# Fitting a nanobody to an acidic protein surface

An acidic surface poses an awkward chemical problem. Its carboxylates are comfortable in water, so a binder reaching for the hydrophobic side chains between them must compensate for any water it displaces. The target here, base plate wedge protein 53 from Microbulbifer, presents such a mixture across strands, helices and loops.

Target sequence: MDEDFAPRESDLSQTYREGDVTVQIDIYEDGEGGWLLEIVDENNNSTVWEDSFDTEQEALDEALDALREEGIAAFVGPVQEADEHW

Starting nanobody (VHH): ELQLVESGGGLVQAGGSLTVSCAASGSGFALYTLGWSRQAPGKERELVAEITIKGRTNYADTVKGRFTISRDNAKNTLYLQMNSLKPEDTAMYYCAARKRTYRDDEETVYWGQGTQVTVSG

Computed backbone of the complex, before any changes:
Amino acid sequence: MDEDFAPRESDLSQTYREGDVTVQIDIYEDGEGGWLLEIVDENNNSTVWEDSFDTEQEALDEALDALREEGIAAFVGPVQEADEHW
Amino acid sequence: ELQLVESGGGLVQAGGSLTVSCAASGSGFALYTLGWSRQAPGKERELVAEITIKGRTNYADTVKGRFTISRDNAKNTLYLQMNSLKPEDTAMYYCAARKRTYRDDEETVYWGQGTQVTVSG
């Protein structure tokens, strides 16, 4: 079910690629006038920033800085099997 | 830190429906990926359903089309609506929350103590 919970997502959300590795930069409203930032790999391994950003652009800038500083591999987890992750 | 308490389990007839709930206390509920797992006696625990921070859902093949996971961040509550229940769904159902924060090496995971669902008949 995807009804009653779909925060408004920023148009700045985007796919980031480095070589053959891809992650999603997801930026969405926190419900209080700020913006949450998450980087998600192809297997739904998620890295979240705990503090909201004042603007969408600040969230994007932080995501890009983190990706450049750490490299994309830092945000890619192992392939998950449902029972091994939980 | 997050504490999770399940409720709503019970005895239900095959073909029936039941909703189990997971109430969270603590901070940061909206920043967790949430899930339900279940464990029947003598079996390994298995993931039943999960819902991401953004609200994307994932289900075990054995429950697709019958179970619906949802979250209400305003009430710090996770739900599992179970329809068309079968005796094979009998298990202890556990709520879980996980979060990996930027610059942390380890994912944080919290579990509830479970609520029993028994499907007869």
């Amino acid at each position: 079910m995807d009804e009653d919970f779909a925060p408004r997502e920023s148009d700045l959300s985007q796919t980031y690629r480095e070589g053959d590795v891809t992650v999603q930069i997801d930026i969405y409203e926190d419900g209080e006038g700020g913006w949450l930032l998450e980087i998600v790999d192809e297997n739904n391994n998620s890295t979240v920033w705990e503090d909201s950003f004042d603007t969408e652009q600040e969230a994007l800038d932080e995501a890009l800085d983190a990706l450049r500083e750490e490299g994309i591999a830092a945000f890619v987890g192992p392939v998950q099997e449902a029972d091994e992750h939980w | 830190e997050l504490q999770l308490v399940e409720s709503g389990g019970g005895l239900v007839q095959a073909g029936g429906s039941l909703t189990v709930s997971c109430a969270a206390s603590g901070s940061g509920f909206a920043l967790y990926t949430l899930g339900w797992s279940r464990q029947a006696p003598g079996k390994e625990r298995e993931l039943v359903a999960e819902i991401t921070i953004k609200g994307r859902t994932n289900y075990a093949d054995t429950v697709k089309g019958r179970f619906t996971i949802s979250r209400d961040n305003a009430k710090n509550t996770l739900y599992l609506q179970m329809n068309s229940l079968k005796p094979e769904d009998t298990a202890m159902y556990y709520c879980a929350a996980r979060k990996r924060t930027y610059r942390d090496d380890e994912e944080t995971v919290y579990w509830g103590q479970g609520t029993q669902v028994t499907v007869s008949g």

All structures and binding effects described here come from computation, not from experiment. Each variant is made from, and compared with, the best design so far. Numbering is sequential along each chain rather than following an antibody scheme.

## The target's tail and acidic face

The first variant combines L31I, T57S, A97L and R98E, for a large predicted loss. R98, in the binder's CDR3 loop, originally lies against H85 and W86 in the target's tail. Glutamate may be unwelcome near such an acidic partner, but the variant cannot be placed reliably, and no single mutation can be blamed.

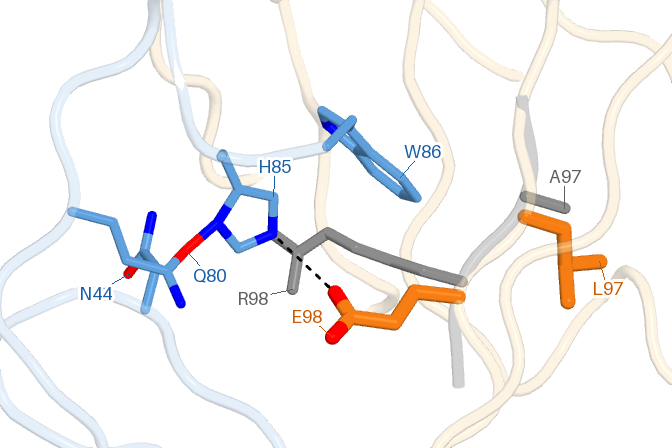
R98E and A97L near target H85 and W86, with old side chains gray, new ones orange and target residues blue. Each close-up shows one of several predicted models, with close polar atoms joined by dashes; the description keeps to bonds found in a majority of the models.

R98W alone is predicted to bind more weakly. Tryptophan rests against target S46 and H85, giving up arginine's hydrogen bond to H85 and its contact with W86. The broad ring seems a poor substitute for a flexible, positive side chain.

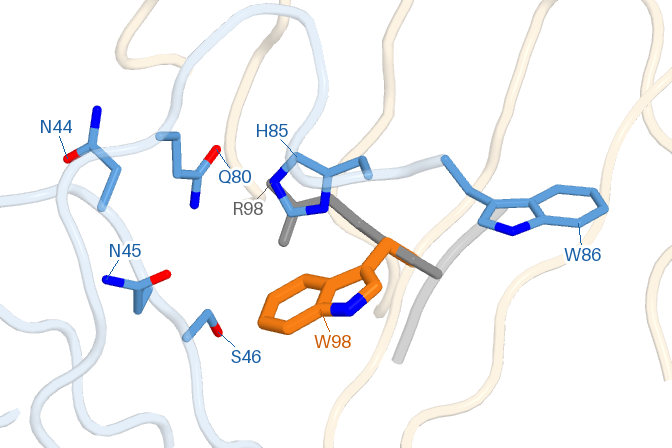
R98W beside target S46, H85 and W86.

Together, K99D and R103E in CDR3 underperform in silico. Binder K99 had a salt bridge to target E50, and R103 had one to target E69. Both vanish, and the new glutamate sits near target E50 and D51, where repulsion probably offsets its new backbone hydrogen bond.

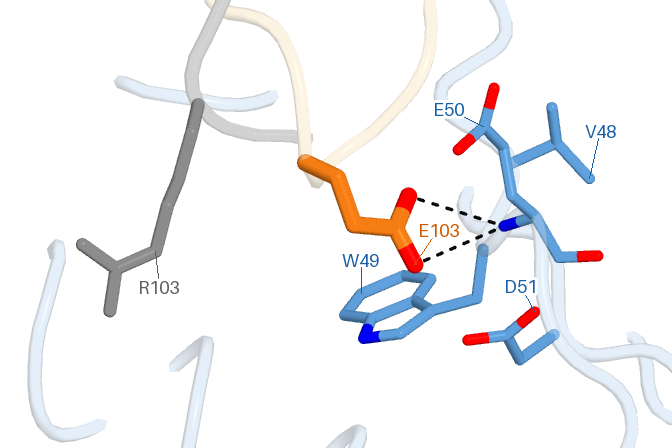
R103E near target W49, E50 and D51, with the old binder laid onto the new pose.

Combining L31Y, R56H, R98H and Y102K brings a large predicted loss. Binder Y102 normally nestles among target T47, W49, A66 and F75 and hydrogen-bonds to E70. Lysine lacks the ring for that packing, though with four mutations and no dependable structure, the cause stays open.

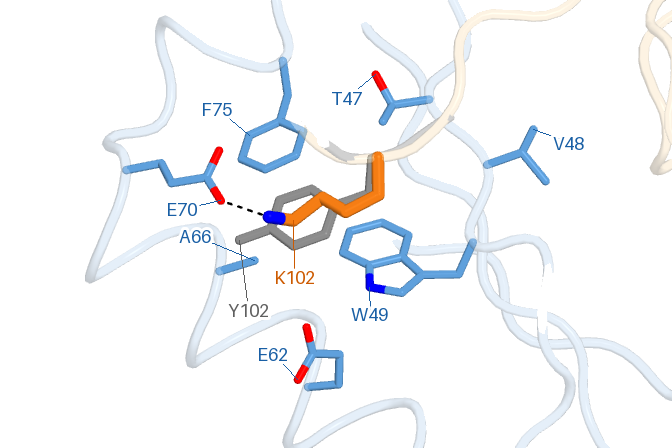
Y102K among target W49, A66, E70 and F75.

K54D, in CDR2, gives a predicted loss. Lysine forms salt bridges with target E9 and D26. Aspartate still touches target Y28, even hydrogen-bonding to it, but puts a negative charge beside E9. Charge pairing appears to matter more here than the added hydrogen bond.

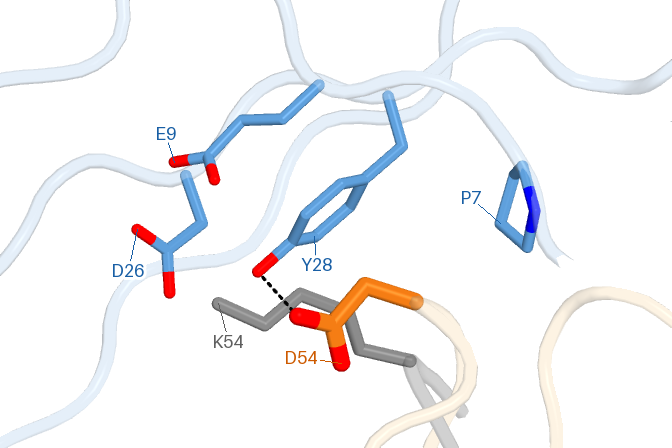
K54D beside target E9, D26 and Y28.

## CDR2 and CDR3 along the target's strands

With R56T and T101S, the nanobody is predicted to bind more tightly, and both mutations carry forward. Serine settles against target E50, which threonine only grazed, while binder position 56 gives up a hydrogen bond to target N44. Binder R98 and R103 also let go of target H85 and E69, respectively, so the contacts do not readily explain the improvement.

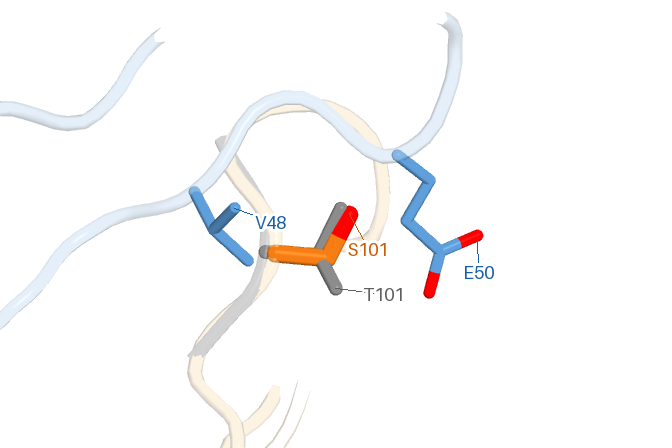
T101S next to target V48 and E50.

I53P yields a predicted gain and is kept. Isoleucine touched target Y28, E38 and V48. Proline retains only E38, but the neighboring binder K54 gains a backbone hydrogen bond to that glutamate. Proline restricts the backbone and may hold CDR2 in a suitable shape.

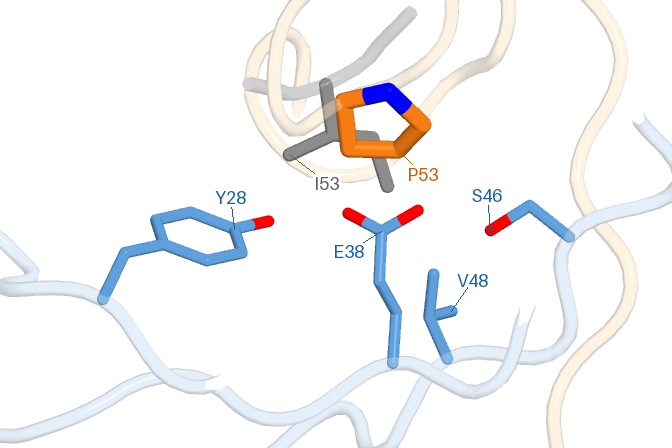
I53P facing target Y28, E38 and V48.

R98P is predicted to bind far more weakly. Arginine was resting on target W86, and no reliable complex emerges without it. Proline removes both the long side chain and a backbone hydrogen bond donor, possibly distorting the base of CDR3.

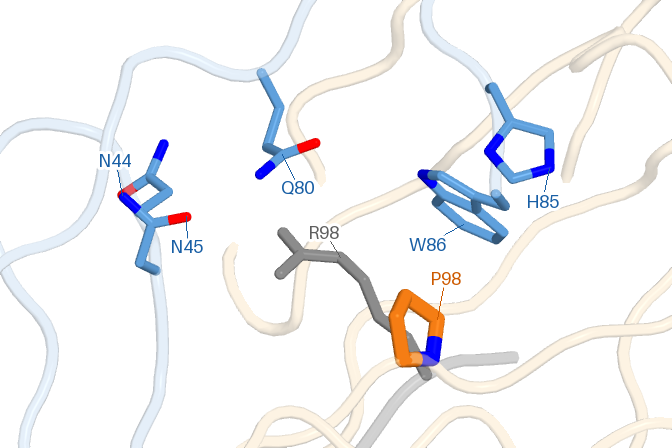
R98P near target H85 and W86.

Pairing R98W with Y102Q underperforms badly in silico. The binding arrangement becomes uncertain, but glutamine cannot reproduce tyrosine's broad contact with target W49 and F75. R98W alone cost less, which points toward Y102Q, although that comparison comes from an earlier design.

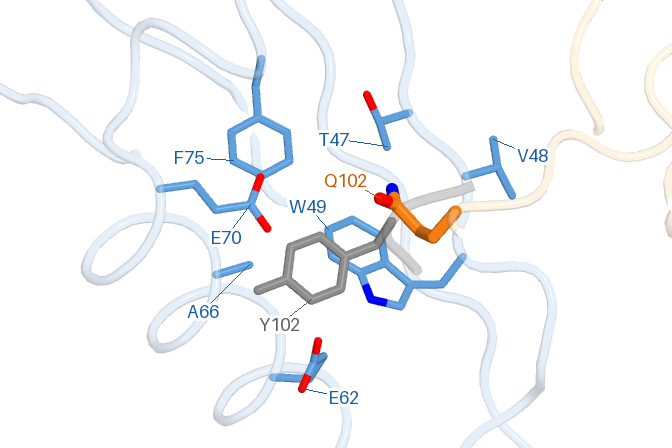
Y102Q among target W49, E70 and F75.

A large predicted loss follows from A30S, A96V, R100M and R103N. Beforehand, binder A96 touches target W86, and R100 pairs backbone to backbone with target V48 while also bonding to the A74 backbone. Valine might crowd the tail, or methionine might forfeit the A74 bond, but the modelled complex is too uncertain to say.

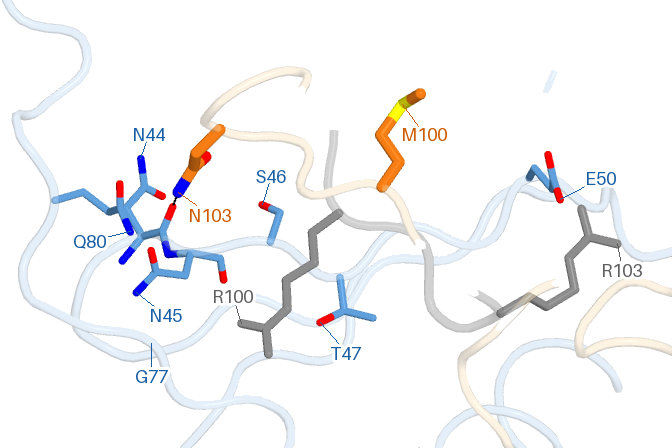
R100M and R103N with target S46, T47, E50 and G77.

The binder mutation E50K leaves predicted binding about the same and is not kept. At this stage, the CDR2 glutamate hydrogen-bonds to target N44. Lysine instead lies against N44 and bonds to the backbones of target N43 and N44, apparently an even trade.

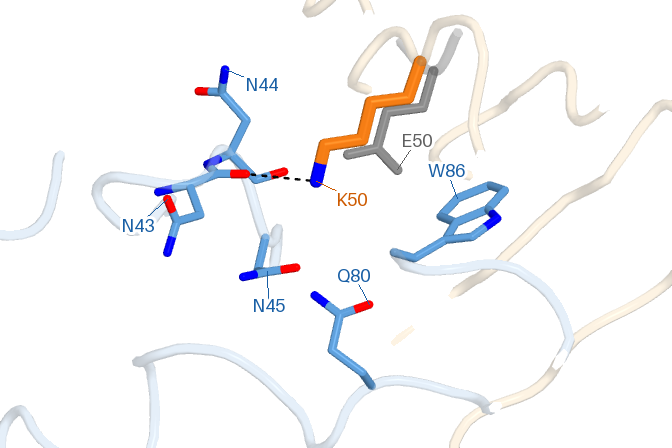
Binder E50K beside target N43, N44 and W86.

## Around the target's aromatic residues

The variant with L31F, A96R, R98S and S101F is predicted to bind much more weakly. Both phenylalanines reach target V48 and E50, but binder K99 loses its hold on those residues, including its salt bridge. Binder positions 33, 96 and 98 also loosen or lose contact with target W86. The added rings seem unable to repay these losses.

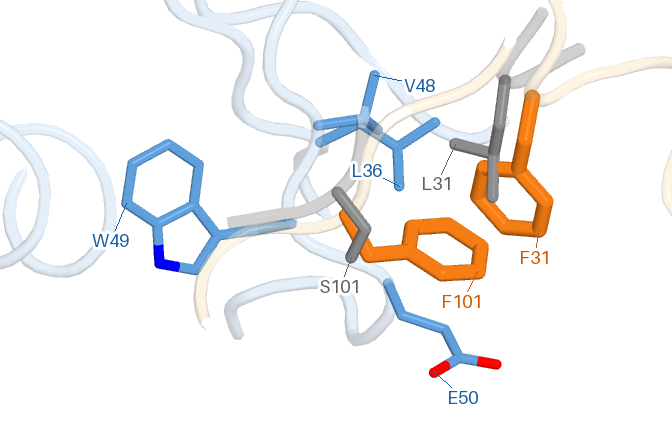
L31F and S101F around target V48 and E50.

T52D, R98Q, Y102S and E107Q together produce a large predicted loss. Serine is too small to span tyrosine's site between target W49 and F75, and aspartate adds negative charge near target E38. Either could contribute, though there is no trustworthy placement to confirm it.

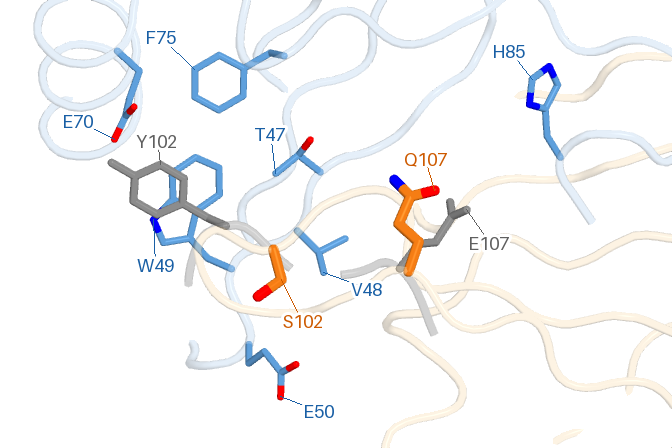
Y102S and E107Q with target W49, E70, F75 and H85, the variant laid onto the earlier design's pose.

In silico, the combination of L34Y, K54Y, R98Y and Y102V underperforms severely. It removes the lysine that pairs with target E9 and D26, along with the hydroxyl that bonds to target E70. Where the new side chains would sit is unresolved.

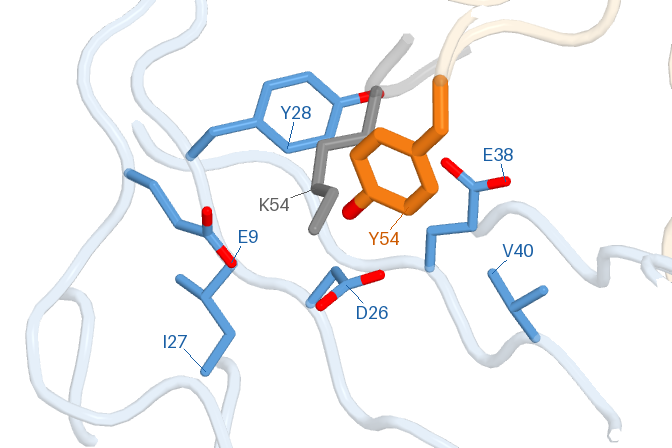
K54Y near target E9, D26, Y28 and E38.

P53I, R98K, R100K and E107P make little predicted difference, so the best design so far stands. The lysines preserve positive charge, the contact with target W86 and the backbone bond to target V48. Isoleucine regains target Y28 and V48, while binder K54 loses its bond to target E38. Proline at 53 thus looks dispensable in this combination.

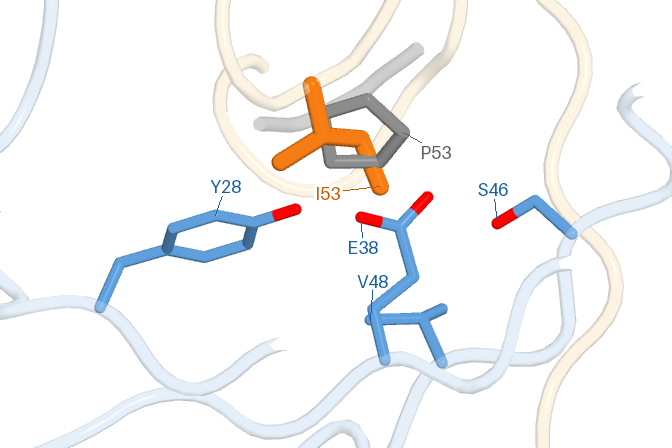
P53I facing target Y28, E38 and V48.

Joining P53I with K99G, S101D and Y102I results in a large predicted loss. Binder K99 and S101 both engaged target E50, and now one has no side chain while the other is acidic. The ring at 102 is gone too. Without a credible complex, these effects cannot be separated.

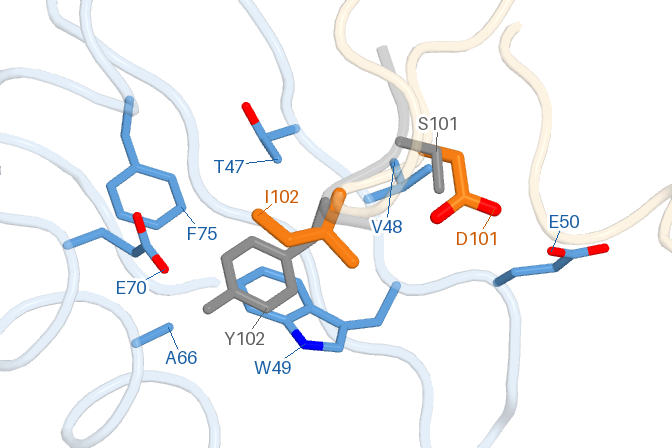
Y102I and S101D near target W49, E50, E70 and F75.

## The asparagine turn and neighboring strands

L34M, E50K, T57Y and R103S deliver a predicted gain, and all are retained. Binder K50 again bonds to the backbones of target N43 and N44, and now also touches W86. S103 reaches the backbone of target E50, where arginine had no stable partner, and binder N58 gains a hydrogen bond to N44. M34 and Y57 only brush the target. Since E50K alone was neutral, the benefit presumably involves its companions.

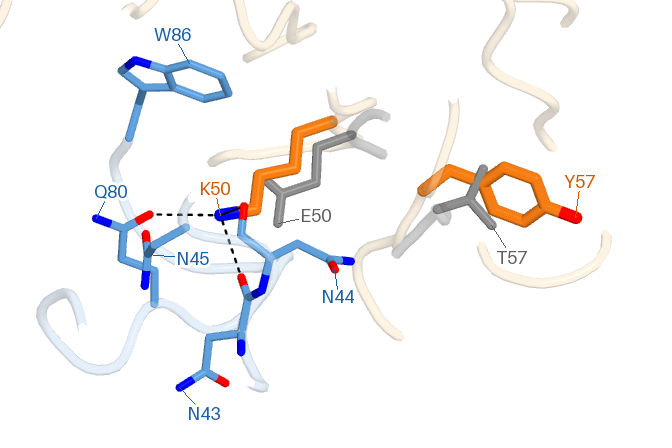
Binder E50K and T57Y near target N43, N44 and W86.

P53R is predicted to bind more weakly. Where proline simply touched target E38, arginine forms a salt bridge and adds hydrogen bonds to target Y28 and the L37 and W49 backbones. However, binder K99 loses target V48, and S103 and D104 lose target E50. Accommodating arginine may come at the expense of CDR3's fit.

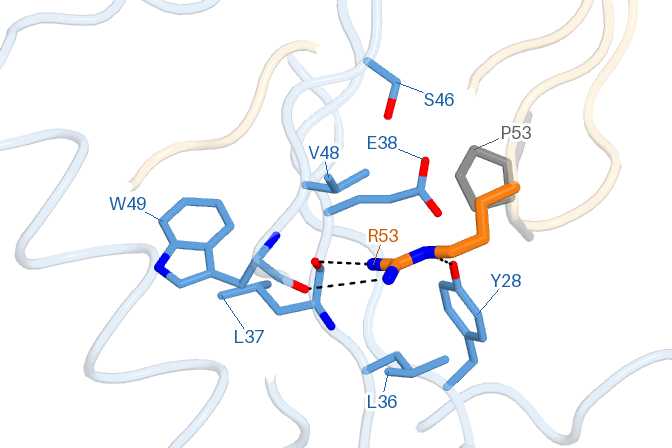
P53R among target Y28, L37, E38, V48 and W49.

## What this target wants from a binder

The best design overall carries L34M, E50K, I53P, R56T, T57Y, T101S and R103S. It is predicted to bind far more tightly than the starting nanobody, with a confidently modelled interface.

Final sequence: ELQLVESGGGLVQAGGSLTVSCAASGSGFALYTMGWSRQAPGKERELVAKITPKGTYNYADTVKGRFTISRDNAKNTLYLQMNSLKPEDTAMYYCAARKRSYSDDEETVYWGQGTQVTVSG

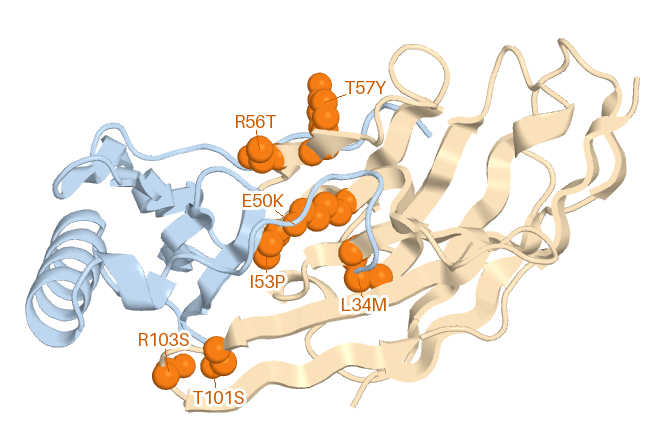
The final complex, with the target pale blue, the binder pale orange and side chains that differ from the start as orange spheres.

The predictions favor a CDR3 that pairs its backbone with target V48 through positions 100 and 102, and sets Y102 against target W49, A66, E70 and F75. Every variant replacing that tyrosine fares much worse, although none changes it alone.

They also favor well-placed positive charge: binder K54 beside target E9 and D26, and K99 beside target E50. Small polar serines at 101 and 103 supply further hydrogen bonds to that glutamate. Target W86 is surrounded by binder T33, L47, K50, A96, R98 and W111, and position 98 appears best served by arginine or lysine.

At binder position 53, the predictions prefer proline, tolerate isoleucine and disfavor arginine. They argue against tryptophan or proline at 98, against turning salt-bridging residues acidic, and against bulky additions that gain local contacts while dislodging others.